The target was a tetratricopeptide repeat protein from Planctomycetota.

Target sequence: MSEQTPGKLYDAAMKLKAEGNLEGCVDALKNILTIDPNHVQTHMALGVHQQKLGRFEEAIFHAKKVSELEPTDAFSFTQLSVIYQRCGKIFEAEEAMARAREIQGTPQRH

Starting antibody Fv, numbered sequentially along its heavy (H:) and light (L:) chains: VH: QITLKESGPTLVKPTQTLTLTCTVSGFSLTDYLVNWIRQPPGKALEWLGVIWLRGSTDYNAAFMSRLTITKDNSKNQVVLTMNNMDPVDTATYYCARGPTVRRPHTFAYWGQGTLVTVSS VL: DIQMTQSPSSLSASVGDRVTITCKASQDIFKDVAWYQQKPGKAPKLLIYDATKRATGVPDRFSGSGYGTDFTFTISSLQPEDIATYFCQQYYGMPITFGQGTKLEIK

The predicted pose of the binder on its target:
């Protein structure tokens, strides 16, 4: 039982998803956060997979965490918008896209 | 019955402004986003942009400088305006909607499309 | 921009054949892929979304698979009415992007 990096553990978690074991994938991703609580890739994946499992509050938490960890990356907000949309929070999705545009310097035209 | 229909001119001269109207029926623009997509003859689909529920827009960066999307919820109309048309903008223009409010960018409902030719 | 690279660009097959088309995304898009059928002069028709789910009314012979960057669309037994161009599309990020298409013909 040698030490494994968050990256290697992430790849192992994605194999569980590829085998159809979504709950096992989520559990493995959560285990990565016990080692590196700020692993951005893991938070992004938890946002997607928890949304697929219908756990909308958890999905939103992780998607928001990505935007907190990378607040100058417009992509973190476009992904937050996608998670909001799939959770049925369309107004929040619109606000997240507005934040992404602000970061990119692309002001909203009316 | 959910429908979308594009209307507007089919022939535009270079440098002119194109205005297309998407008229929707069977759903409310207060509930669903509408996207514009085009397809040059024999080529891939190109996403142009989307208008959100509160009227904010996202545009494909390739077209953003000359593209405007607006809507009038009470008239069931979404309007595409594209300035400075060029012969390379010749394409079939579609408006489209997702299958549900949660999937606004998986296009289950399309208009029939309108071919816009840009030529002298 | 997330690029969707589709292959092959065209193919010919006989009625009853199994047809496979692939799309590769330029980055991890999880399962955010849709597949469309387009017949000449008509708007695209959504067949598959979320990489694997059939849209309403789509026959069982159409299926999709994949996760991450590599996606496959399959027609299990080609029918004459399946002559069309097929496109993949990603919706993981904006701008929304499409594959360049695969033109499917019957031998």
């Amino acid at each position: 039982m040698s030490e494994q990096t968050p990256g290697k553990l992430y790849d192992a978690a994605m194999k569980l998803k590829a085998e159809g074991n979504l709950e096992g994938c989520v559990d493995a991703l959560k285990n990565i956060l016990t080692i590196d609580p700020n692993h951005v890739q893991t938070h992004m994946a938890l946002g997607v997979h928890q949304q697929k499992l219908g756990r909308f509050e958890e999905a939103i938490f992780h998607a928001k965490k990505v935007s907190e960890l990378e607040p100058t990356d417009a992509f973190s907000f476009t992904q937050l918008s996608v998670i909001y949309q799939r959770c049925g929070k369309i107004f929040e999705a619109e606000e997240a896209m507005a934040r992404a545009r602000e970061i990119q310097g692309t002001p909203q035209r009316h | 019955q959910i429908t979308l229909k594009e209307s507007g001119p089919t022939l535009v001269k270079p440098t002119q402004t194109l205005t297309l109207t998407c008229t929707v029926s069977g759903f409310s623009l207060t509930d669903y986003l509408v996207n514009w997509i085009r397809q040059p003859p024999g080529k891939a689909l190109e996403w142009l942009g989307v208008i959100w529920l509160r009227g904010s827009t996202d545009y494909n960066a390739a077209f953003m400088s000359r593209l405007t999307i607006t809507k009038d919820n009470s008239k069931n109309q979404v309007v595409l305006t594209m300035n400075n048309m060029d012969p390379v903008d010749t394409a079939t223009y579609y408006c489209a909607r997702g299958p549900t409010v949660r999937r606004p960018h998986t296009f289950a409902y399309w208009g029939q499309g309108t071919l816009v030719t840009v030529s002298s | 921009d997330i690029q969707m690279t589709q292959s092959p660009s065209s193919l010919s097959a006989s009625v009853g054949d199994r047809v496979t088309i692939t799309c590769k995304a330029s980055q991890d898009i999880f399962k955010d892929v849709a597949w469309y059928q387009q017949k000449p002069g008509k708007a695209p028709k959504l067949l598959i979304y979320d990489a694997t789910k059939r849209a309403t009314g789509v026959p069982d012979r159409f299926s999709g698979s994949g996760y991450g960057t590599d996606f496959t669309f399959t027609i299990s037994s080609l029918q004459p009415e399946d002559i069309a161009t097929y496109f993949c599309q990603q919706y993981y990020g904006m701008p929304i992007t499409f594959g360049q298409g695969t033109k499917l013909e019957i031998k």

Every structure here, and every gain, loss or tie, was computed rather than measured.

## Mutant 1

Against the starting design, H:p.Trp52Tyr + H:p.Arg102Tyr was predicted to leave the antibody a far poorer binder. Consider what those residues had touched on the target, whose residues carry no prefix. H:Trp52 in CDR-H2 had lain against Gln85, Ala93, Glu94 and Met97, and H:Arg102 in CDR-H3 against Phe56, Arg86 and Gly88. The mutant could not be placed reliably, so neither tyrosine could be singled out.

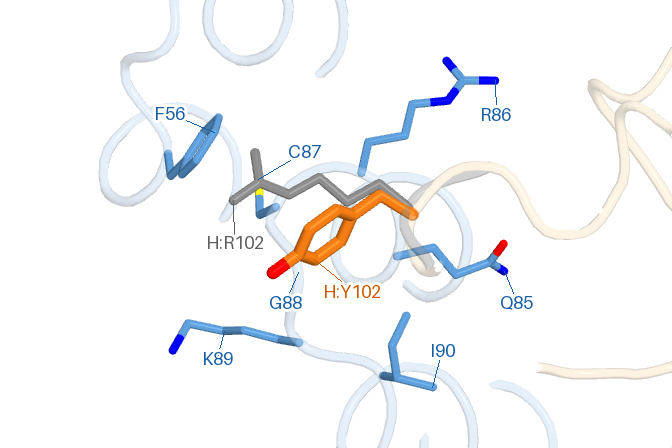
H:p.Arg102Tyr is laid onto the earlier pose near Phe56, Arg86 and Gly88, with the old side chain gray, the new one orange and target residues blue. Each close-up shows one of several predicted models, with close polar atoms joined by dashes; the description keeps to bonds found in a majority of the models.

## Mutant 2

With H:p.Arg54Met + L:p.Asp32Gln + L:p.Gly93Gln, affinity was expected to fall sharply. H:Arg54 had formed a salt bridge with Glu95, and L:Asp32 with Arg86, while L:Gly93 had only grazed Gln79. No dependable pose emerged. Neutral side chains cannot keep those charge pairs, which may have been part of the cost.

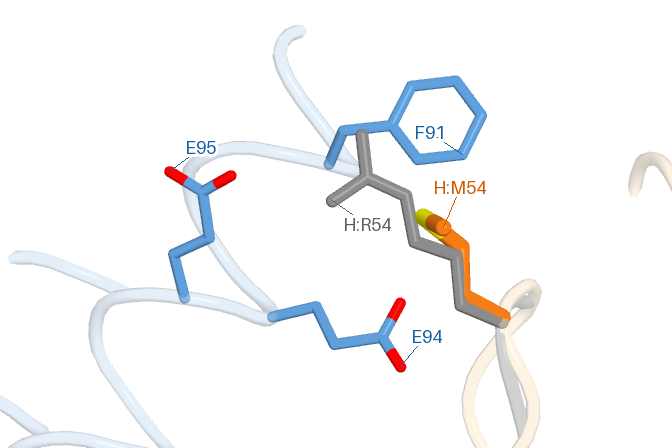
H:p.Arg54Met is overlaid on the earlier pose beside Phe91, Glu94 and Glu95.

## Mutant 3

H:p.Trp52Ile + L:p.Phe30Tyr + L:p.Lys31Glu sent predicted binding up relative to the start, and this became the working design. Look at CDR-L1. L:Lys31 had sat against Lys52, positive beside positive, whereas glutamate formed salt bridges with Lys17 and Lys52. L:Tyr30 kept Ala45 and Val48, reached His49 and hydrogen-bonded to Tyr10. The smaller H:Ile52 gave up Gln85 and Ala93. The charge reversal offered a plausible explanation, though it was not tested alone.

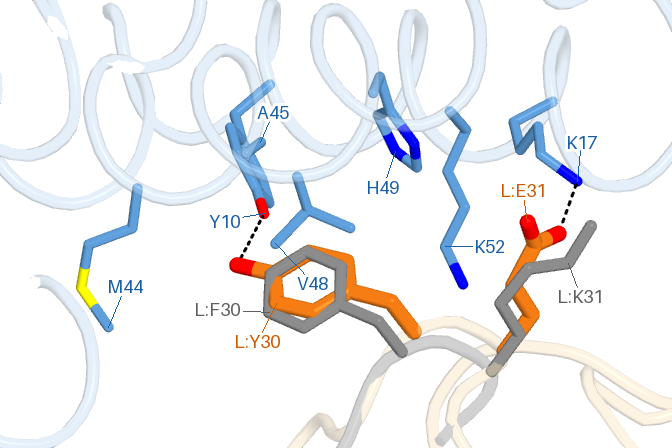
L:p.Phe30Tyr + L:p.Lys31Glu is shown with Tyr10, Lys17, Ala45, Val48, His49 and Lys52.

## Mutant 4

Owing to L:p.Tyr30Phe + L:p.Asp32Glu, the modelled complex strengthened, and both mutations were carried forward. The restored L:Phe30 lost the hydrogen bond to Tyr10 and settled on Met44, Ala45 and Val48, a nonpolar stretch of helix. L:Glu32, longer than aspartate by a methylene, still paired with Lys52 and Arg86 and now touched Val48. Nearby, L:Asp28 gained a hydrogen bond to Gln41. Perhaps the whole loop fitted more closely.

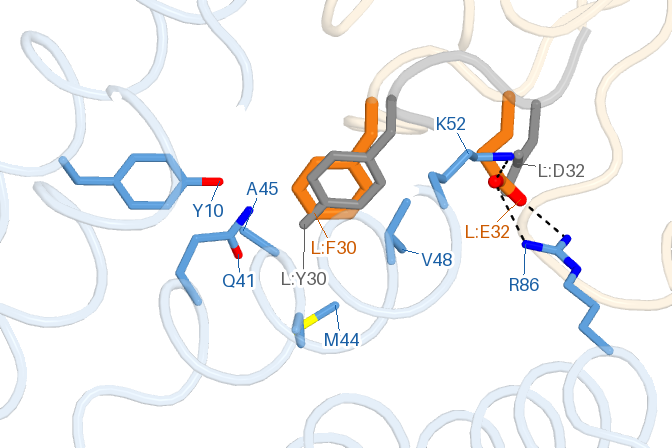
L:p.Tyr30Phe + L:p.Asp32Glu appears with Met44, Ala45, Val48, Lys52 and Arg86.

## Mutant 5

Compared with the working design, the antibody carrying H:p.Arg102Lys + L:p.Ile29Arg showed a loss of predicted affinity. In CDR-H3, arginine had rested on Phe56, and lysine lay against Arg86 instead. L:Ile29 had made no lasting contact, and its replacement only brushed Phe75. These small shifts did not clearly explain the loss.

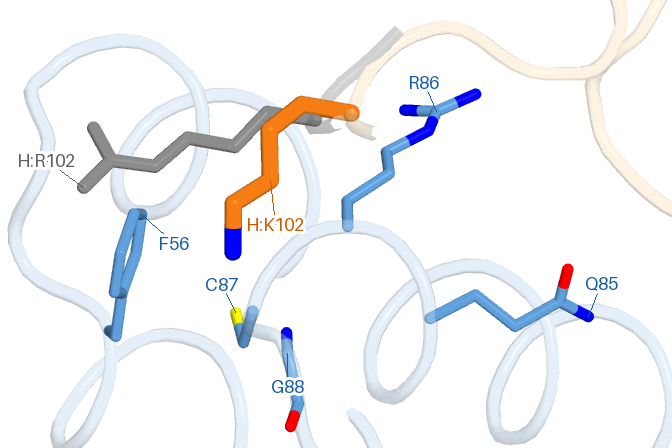
H:p.Arg102Lys is shown beside Phe56, Arg86 and Gly88.

## Mutant 6

Introducing L:p.Glu31Leu + L:p.Asp50Arg was predicted to lower binding greatly. Both acids had leaned on Lys52, and L:Asp50 in CDR-L2 had formed a salt bridge with it. The mutant gave no trustworthy pose, but removing the acids and putting a positive charge near that lysine probably spoiled the charge match.

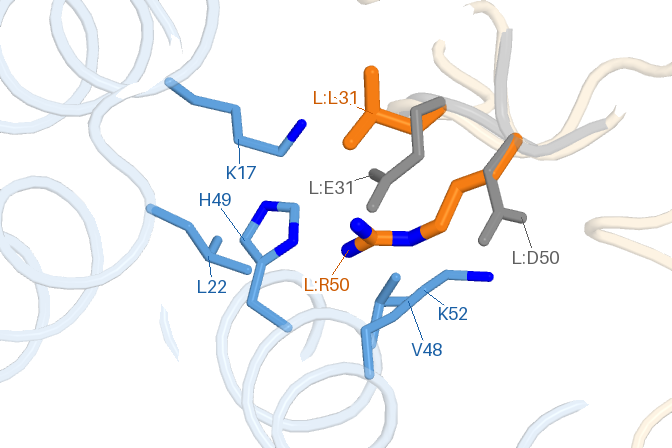
L:p.Glu31Leu + L:p.Asp50Arg is superimposed on the earlier pose near Lys17, His49 and Lys52.

## Mutant 7

Against the working design, H:p.Ile52Trp + L:p.Ile29Arg was predicted to make a better binder, and both mutations were kept. Isoleucine had reached only Glu94 and Met97, while the broad indole again covered Gln85 and Ala93 too. Its neighbours recovered contacts: H:Leu53 packed against Phe91, and hydrogen bonds returned from H:Ser56 to Glu94 and H:Thr57 to Gln108, although some light-chain contacts lapsed. L:Arg29 merely skimmed Phe75, so tryptophan seemed the likelier contributor, without being isolated.

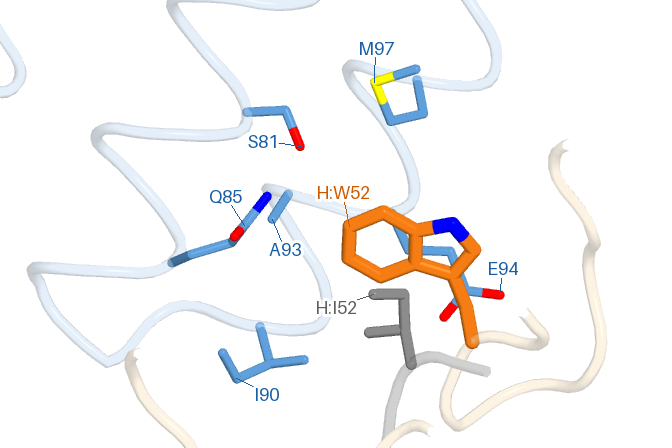
H:p.Ile52Trp is shown among Gln85, Ala93, Glu94 and Met97.

## Mutant 8

With H:p.Trp52Arg + H:p.Arg54Phe, affinity was expected to decrease steeply. The antibody adopted a different pose. H:Arg52 lay against Asp11, Met14 and Lys15, and H:Phe54 against Gly7, Lys8 and Asp11. Both positions had left the helix around Glu94, suggesting that the altered loop no longer suited that surface.

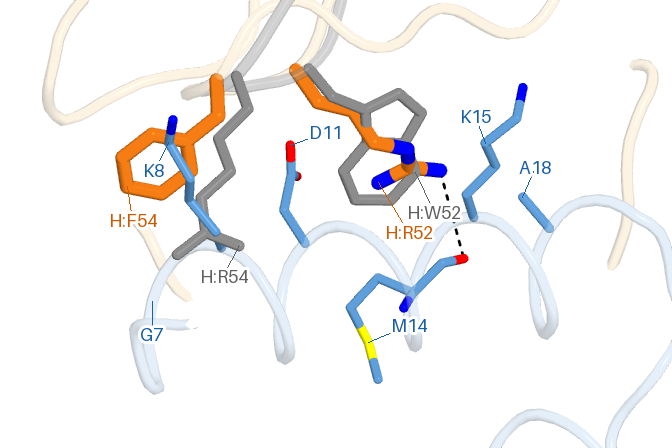
H:p.Trp52Arg + H:p.Arg54Phe appears near Lys8, Asp11, Met14 and Lys15, with the old binder laid onto the new pose.

## Mutant 9

H:p.Arg102Lys + L:p.Pro95Arg put computed binding far below that of the working design. Lysine kept Arg86 and Gly88 but lost Phe56. L:Pro95 had no stable contact, and arginine there scarcely reached Gln104. L:Asp28 also lost its hydrogen bond to Gln41. The contacts hardly accounted for so large a drop. Proline restricts the backbone, so its removal may have unsettled CDR-L3.

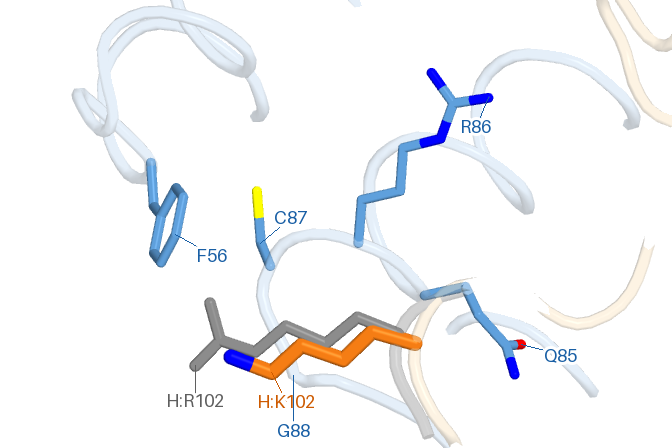
H:p.Arg102Lys is drawn with Phe56 and the target segment from Gln85 to Gly88.

## Mutant 10

Owing to H:p.Leu53Tyr + H:p.Arg54Met, the modelled complex weakened considerably. Methionine preserved the arginine's contacts with Phe91 and Glu94. Tyrosine kept Ile90 and gained hydrogen bonds to Gln85 and Glu94, but let go of Phe91. Meanwhile H:Trp52 lost its packing on Gln85, H:Ser56 its packing on Glu94, and H:Thr57 its backbone hydrogen bond to Gln108. The new hydrogen bonds apparently could not repay the disturbance along CDR-H2.

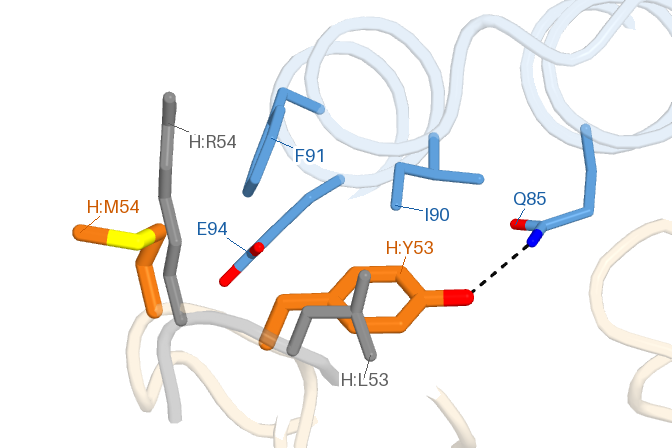
H:p.Leu53Tyr + H:p.Arg54Met is shown with Gln85, Ile90, Phe91 and Glu94.

## Mutant 11

Compared with the working design, the antibody carrying H:p.Arg54Ile + H:p.Arg102Met + L:p.Phe30Val showed a large loss of predicted affinity. H:Arg54 had covered Phe91 and Glu94, H:Arg102 had met Phe56, Arg86 and Gly88, and L:Phe30 had occupied the patch around Ala45. Shrinking side chains in several loops may have removed too much packing, but there was no credible pose to check.

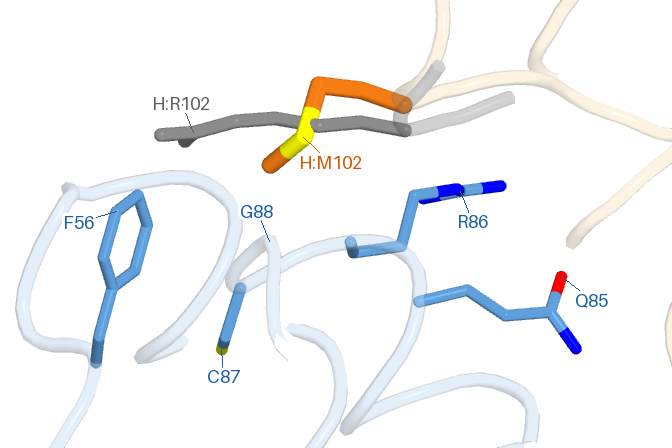
H:p.Arg102Met is placed on the earlier pose beside Phe56, Arg86 and Gly88.

## Mutant 12

Introducing H:p.Thr57Ala + H:p.Arg103Tyr was predicted to leave binding about the same, so the working design stood. Alanine kept the backbone hydrogen bond to Arg101 but lost the bonding to Gln108. Tyrosine lay against Arg86, as H:Arg103 had, without bringing like charges together, and H:Arg102 traded contact with Gly88 for a backbone hydrogen bond to Arg86. Gains and losses may have cancelled, or each may have mattered little.

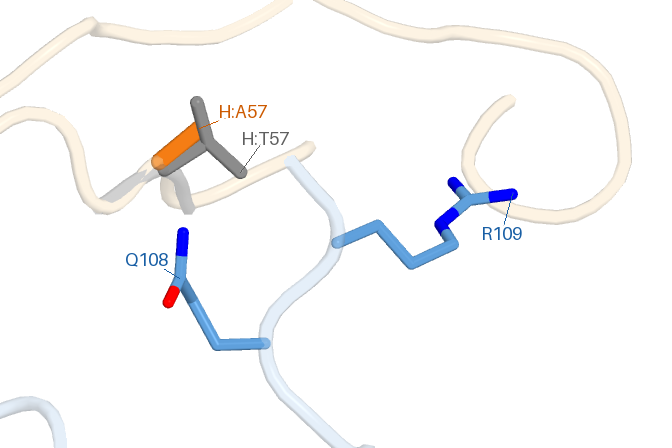
H:p.Thr57Ala is shown next to Gln108 and Arg109.

## Mutant 13

Against the working design, H:p.Asp58Ala + L:p.Phe30Tyr was predicted to give a poorer binder. Alanine still touched Met97 but could not replace the aspartate's salt bridge to Arg101. Tyrosine exchanged Met44 for His49, this time with no hydrogen bond to Tyr10, and L:Asp28 released Gln41. The missing salt bridge was a reasonable suspect, though the tyrosine may have shared the blame.

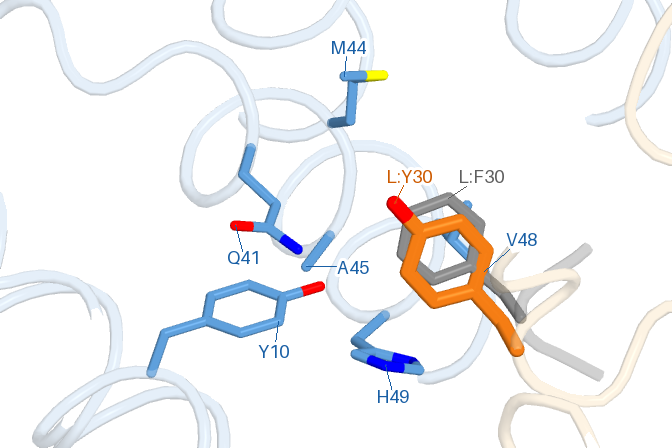
L:p.Phe30Tyr appears with Tyr10, Met44, Ala45, Val48 and His49.

## Mutant 14

With H:p.Gly55Asn + L:p.Phe30Ile + L:p.Glu32Asp, affinity was expected to decrease. H:Asn55 made a backbone hydrogen bond to Glu94, which glycine had hardly touched. But L:Ile30 lost steady contact with the nonpolar patch, the shorter L:Asp32 paired only with Arg86, and L:Asp50 also lost its salt bridge to Lys52. Reach seemed to matter in CDR-L1, even when greasiness and charge were conserved.

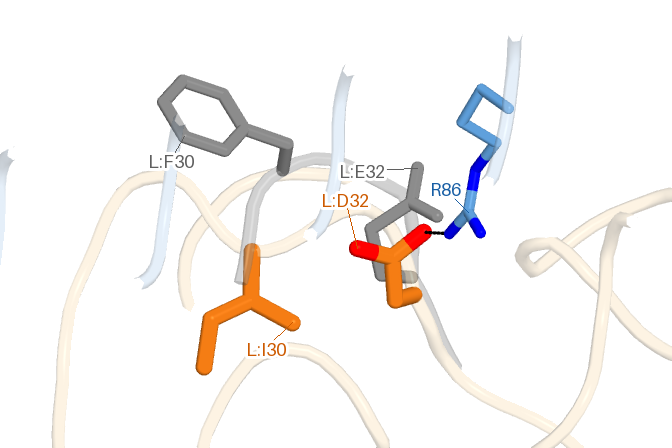
L:p.Phe30Ile + L:p.Glu32Asp is shown with Arg86, the old binder overlaid on the new pose.

## Mutant 15

H:p.Leu33Val + H:p.Arg102Thr left computed binding roughly level with the working design, and neither mutation was kept. H:Leu33 in CDR-H1 had only grazed Ile90, and valine made no lasting contact. Threonine retained Arg86 but lost Phe56 and Gly88, while L:Met94 gained packing and a backbone hydrogen bond with Thr78. So H:Arg102 appeared replaceable, at least here, a reason for caution in blaming earlier losses on its removal.

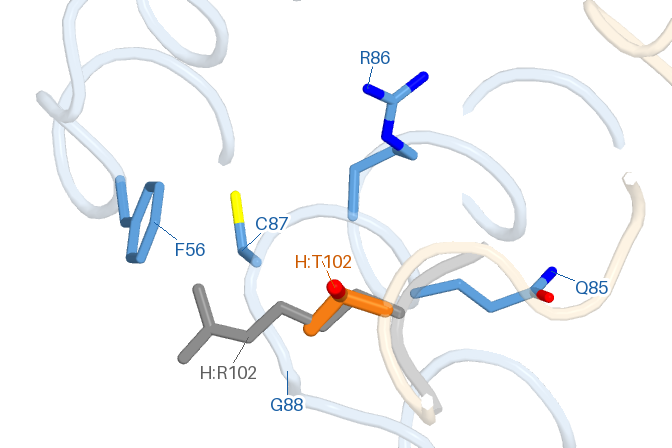
H:p.Arg102Thr is drawn beside Phe56, Arg86 and Gly88.

## Mutant 16

Owing to H:p.Arg103Tyr + L:p.Phe30Gly + L:p.Tyr92Asn, the modelled complex weakened. Glycine had no side chain to cover Met44, Ala45 and Val48. In CDR-L3, L:Tyr92 had spread over Val48, Phe75, Gln79 and Val82, whereas asparagine only hydrogen-bonded to Gln79. L:Glu32 also lost its salt bridge to Lys52. H:Tyr103 stayed against Arg86, as in the neutral mutant 12, so the missing light-chain rings were the likelier cause.

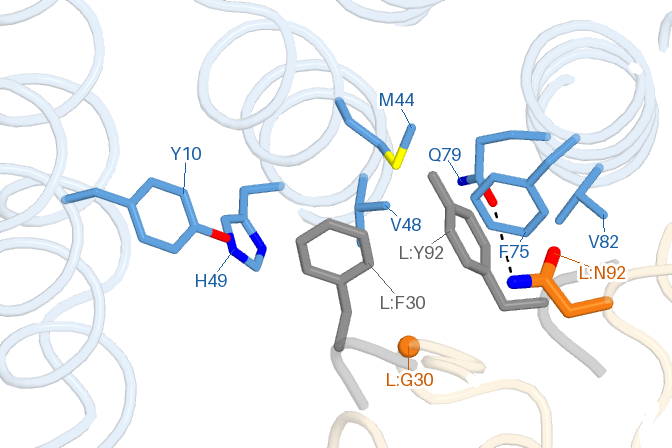
L:p.Phe30Gly + L:p.Tyr92Asn is shown with Met44, Val48, Phe75, Gln79 and Val82.

## What the target wanted

The best design overall was mutant 7, predicted to bind far better than the start, with a confidently modelled interface. After the reversions, its net changes were L:p.Ile29Arg + L:p.Lys31Glu + L:p.Asp32Glu.

Final sequence: VH: QITLKESGPTLVKPTQTLTLTCTVSGFSLTDYLVNWIRQPPGKALEWLGVIWLRGSTDYNAAFMSRLTITKDNSKNQVVLTMNNMDPVDTATYYCARGPTVRRPHTFAYWGQGTLVTVSS VL: DIQMTQSPSSLSASVGDRVTITCKASQDRFEEVAWYQQKPGKAPKLLIYDATKRATGVPDRFSGSGYGTDFTFTISSLQPEDIATYFCQQYYGMPITFGQGTKLEIK

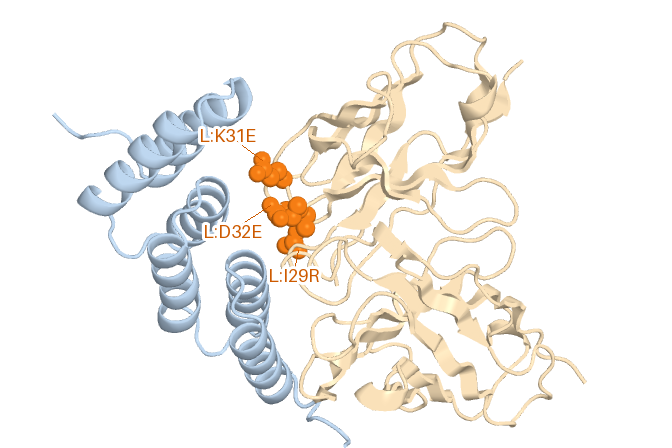
The whole final complex shows the target in pale blue and the binder in pale orange, with side chains that differ from the start as orange spheres.

On the light chain, the predictions favored acids facing the target's Lys17, Lys52 and Arg86, supplied by L:Glu31, L:Glu32 and L:Asp50. Beside them, they favored aromatic rings on nonpolar helix surfaces, with L:Phe30 over Met44, Ala45 and Val48, and L:Tyr92 extending to Phe75 and Val82.

On the heavy chain, they favored the original CDR-H2: broad H:Trp52 between Gln85 and Met97, aliphatic H:Leu53 on Ile90 and Phe91, H:Arg54 along Phe91 and Glu94, and acidic H:Asp58 opposite Arg101. There seemed to be more latitude at H:Leu33, H:Thr57, H:Arg102 and H:Arg103.

They disfavored positive charge near Lys52, smaller side chains in place of the light-chain rings, loss of L:Pro95, and hydrogen bonds gained at the expense of packing. Because every mutant combined mutations, each of these preferences remained an inference.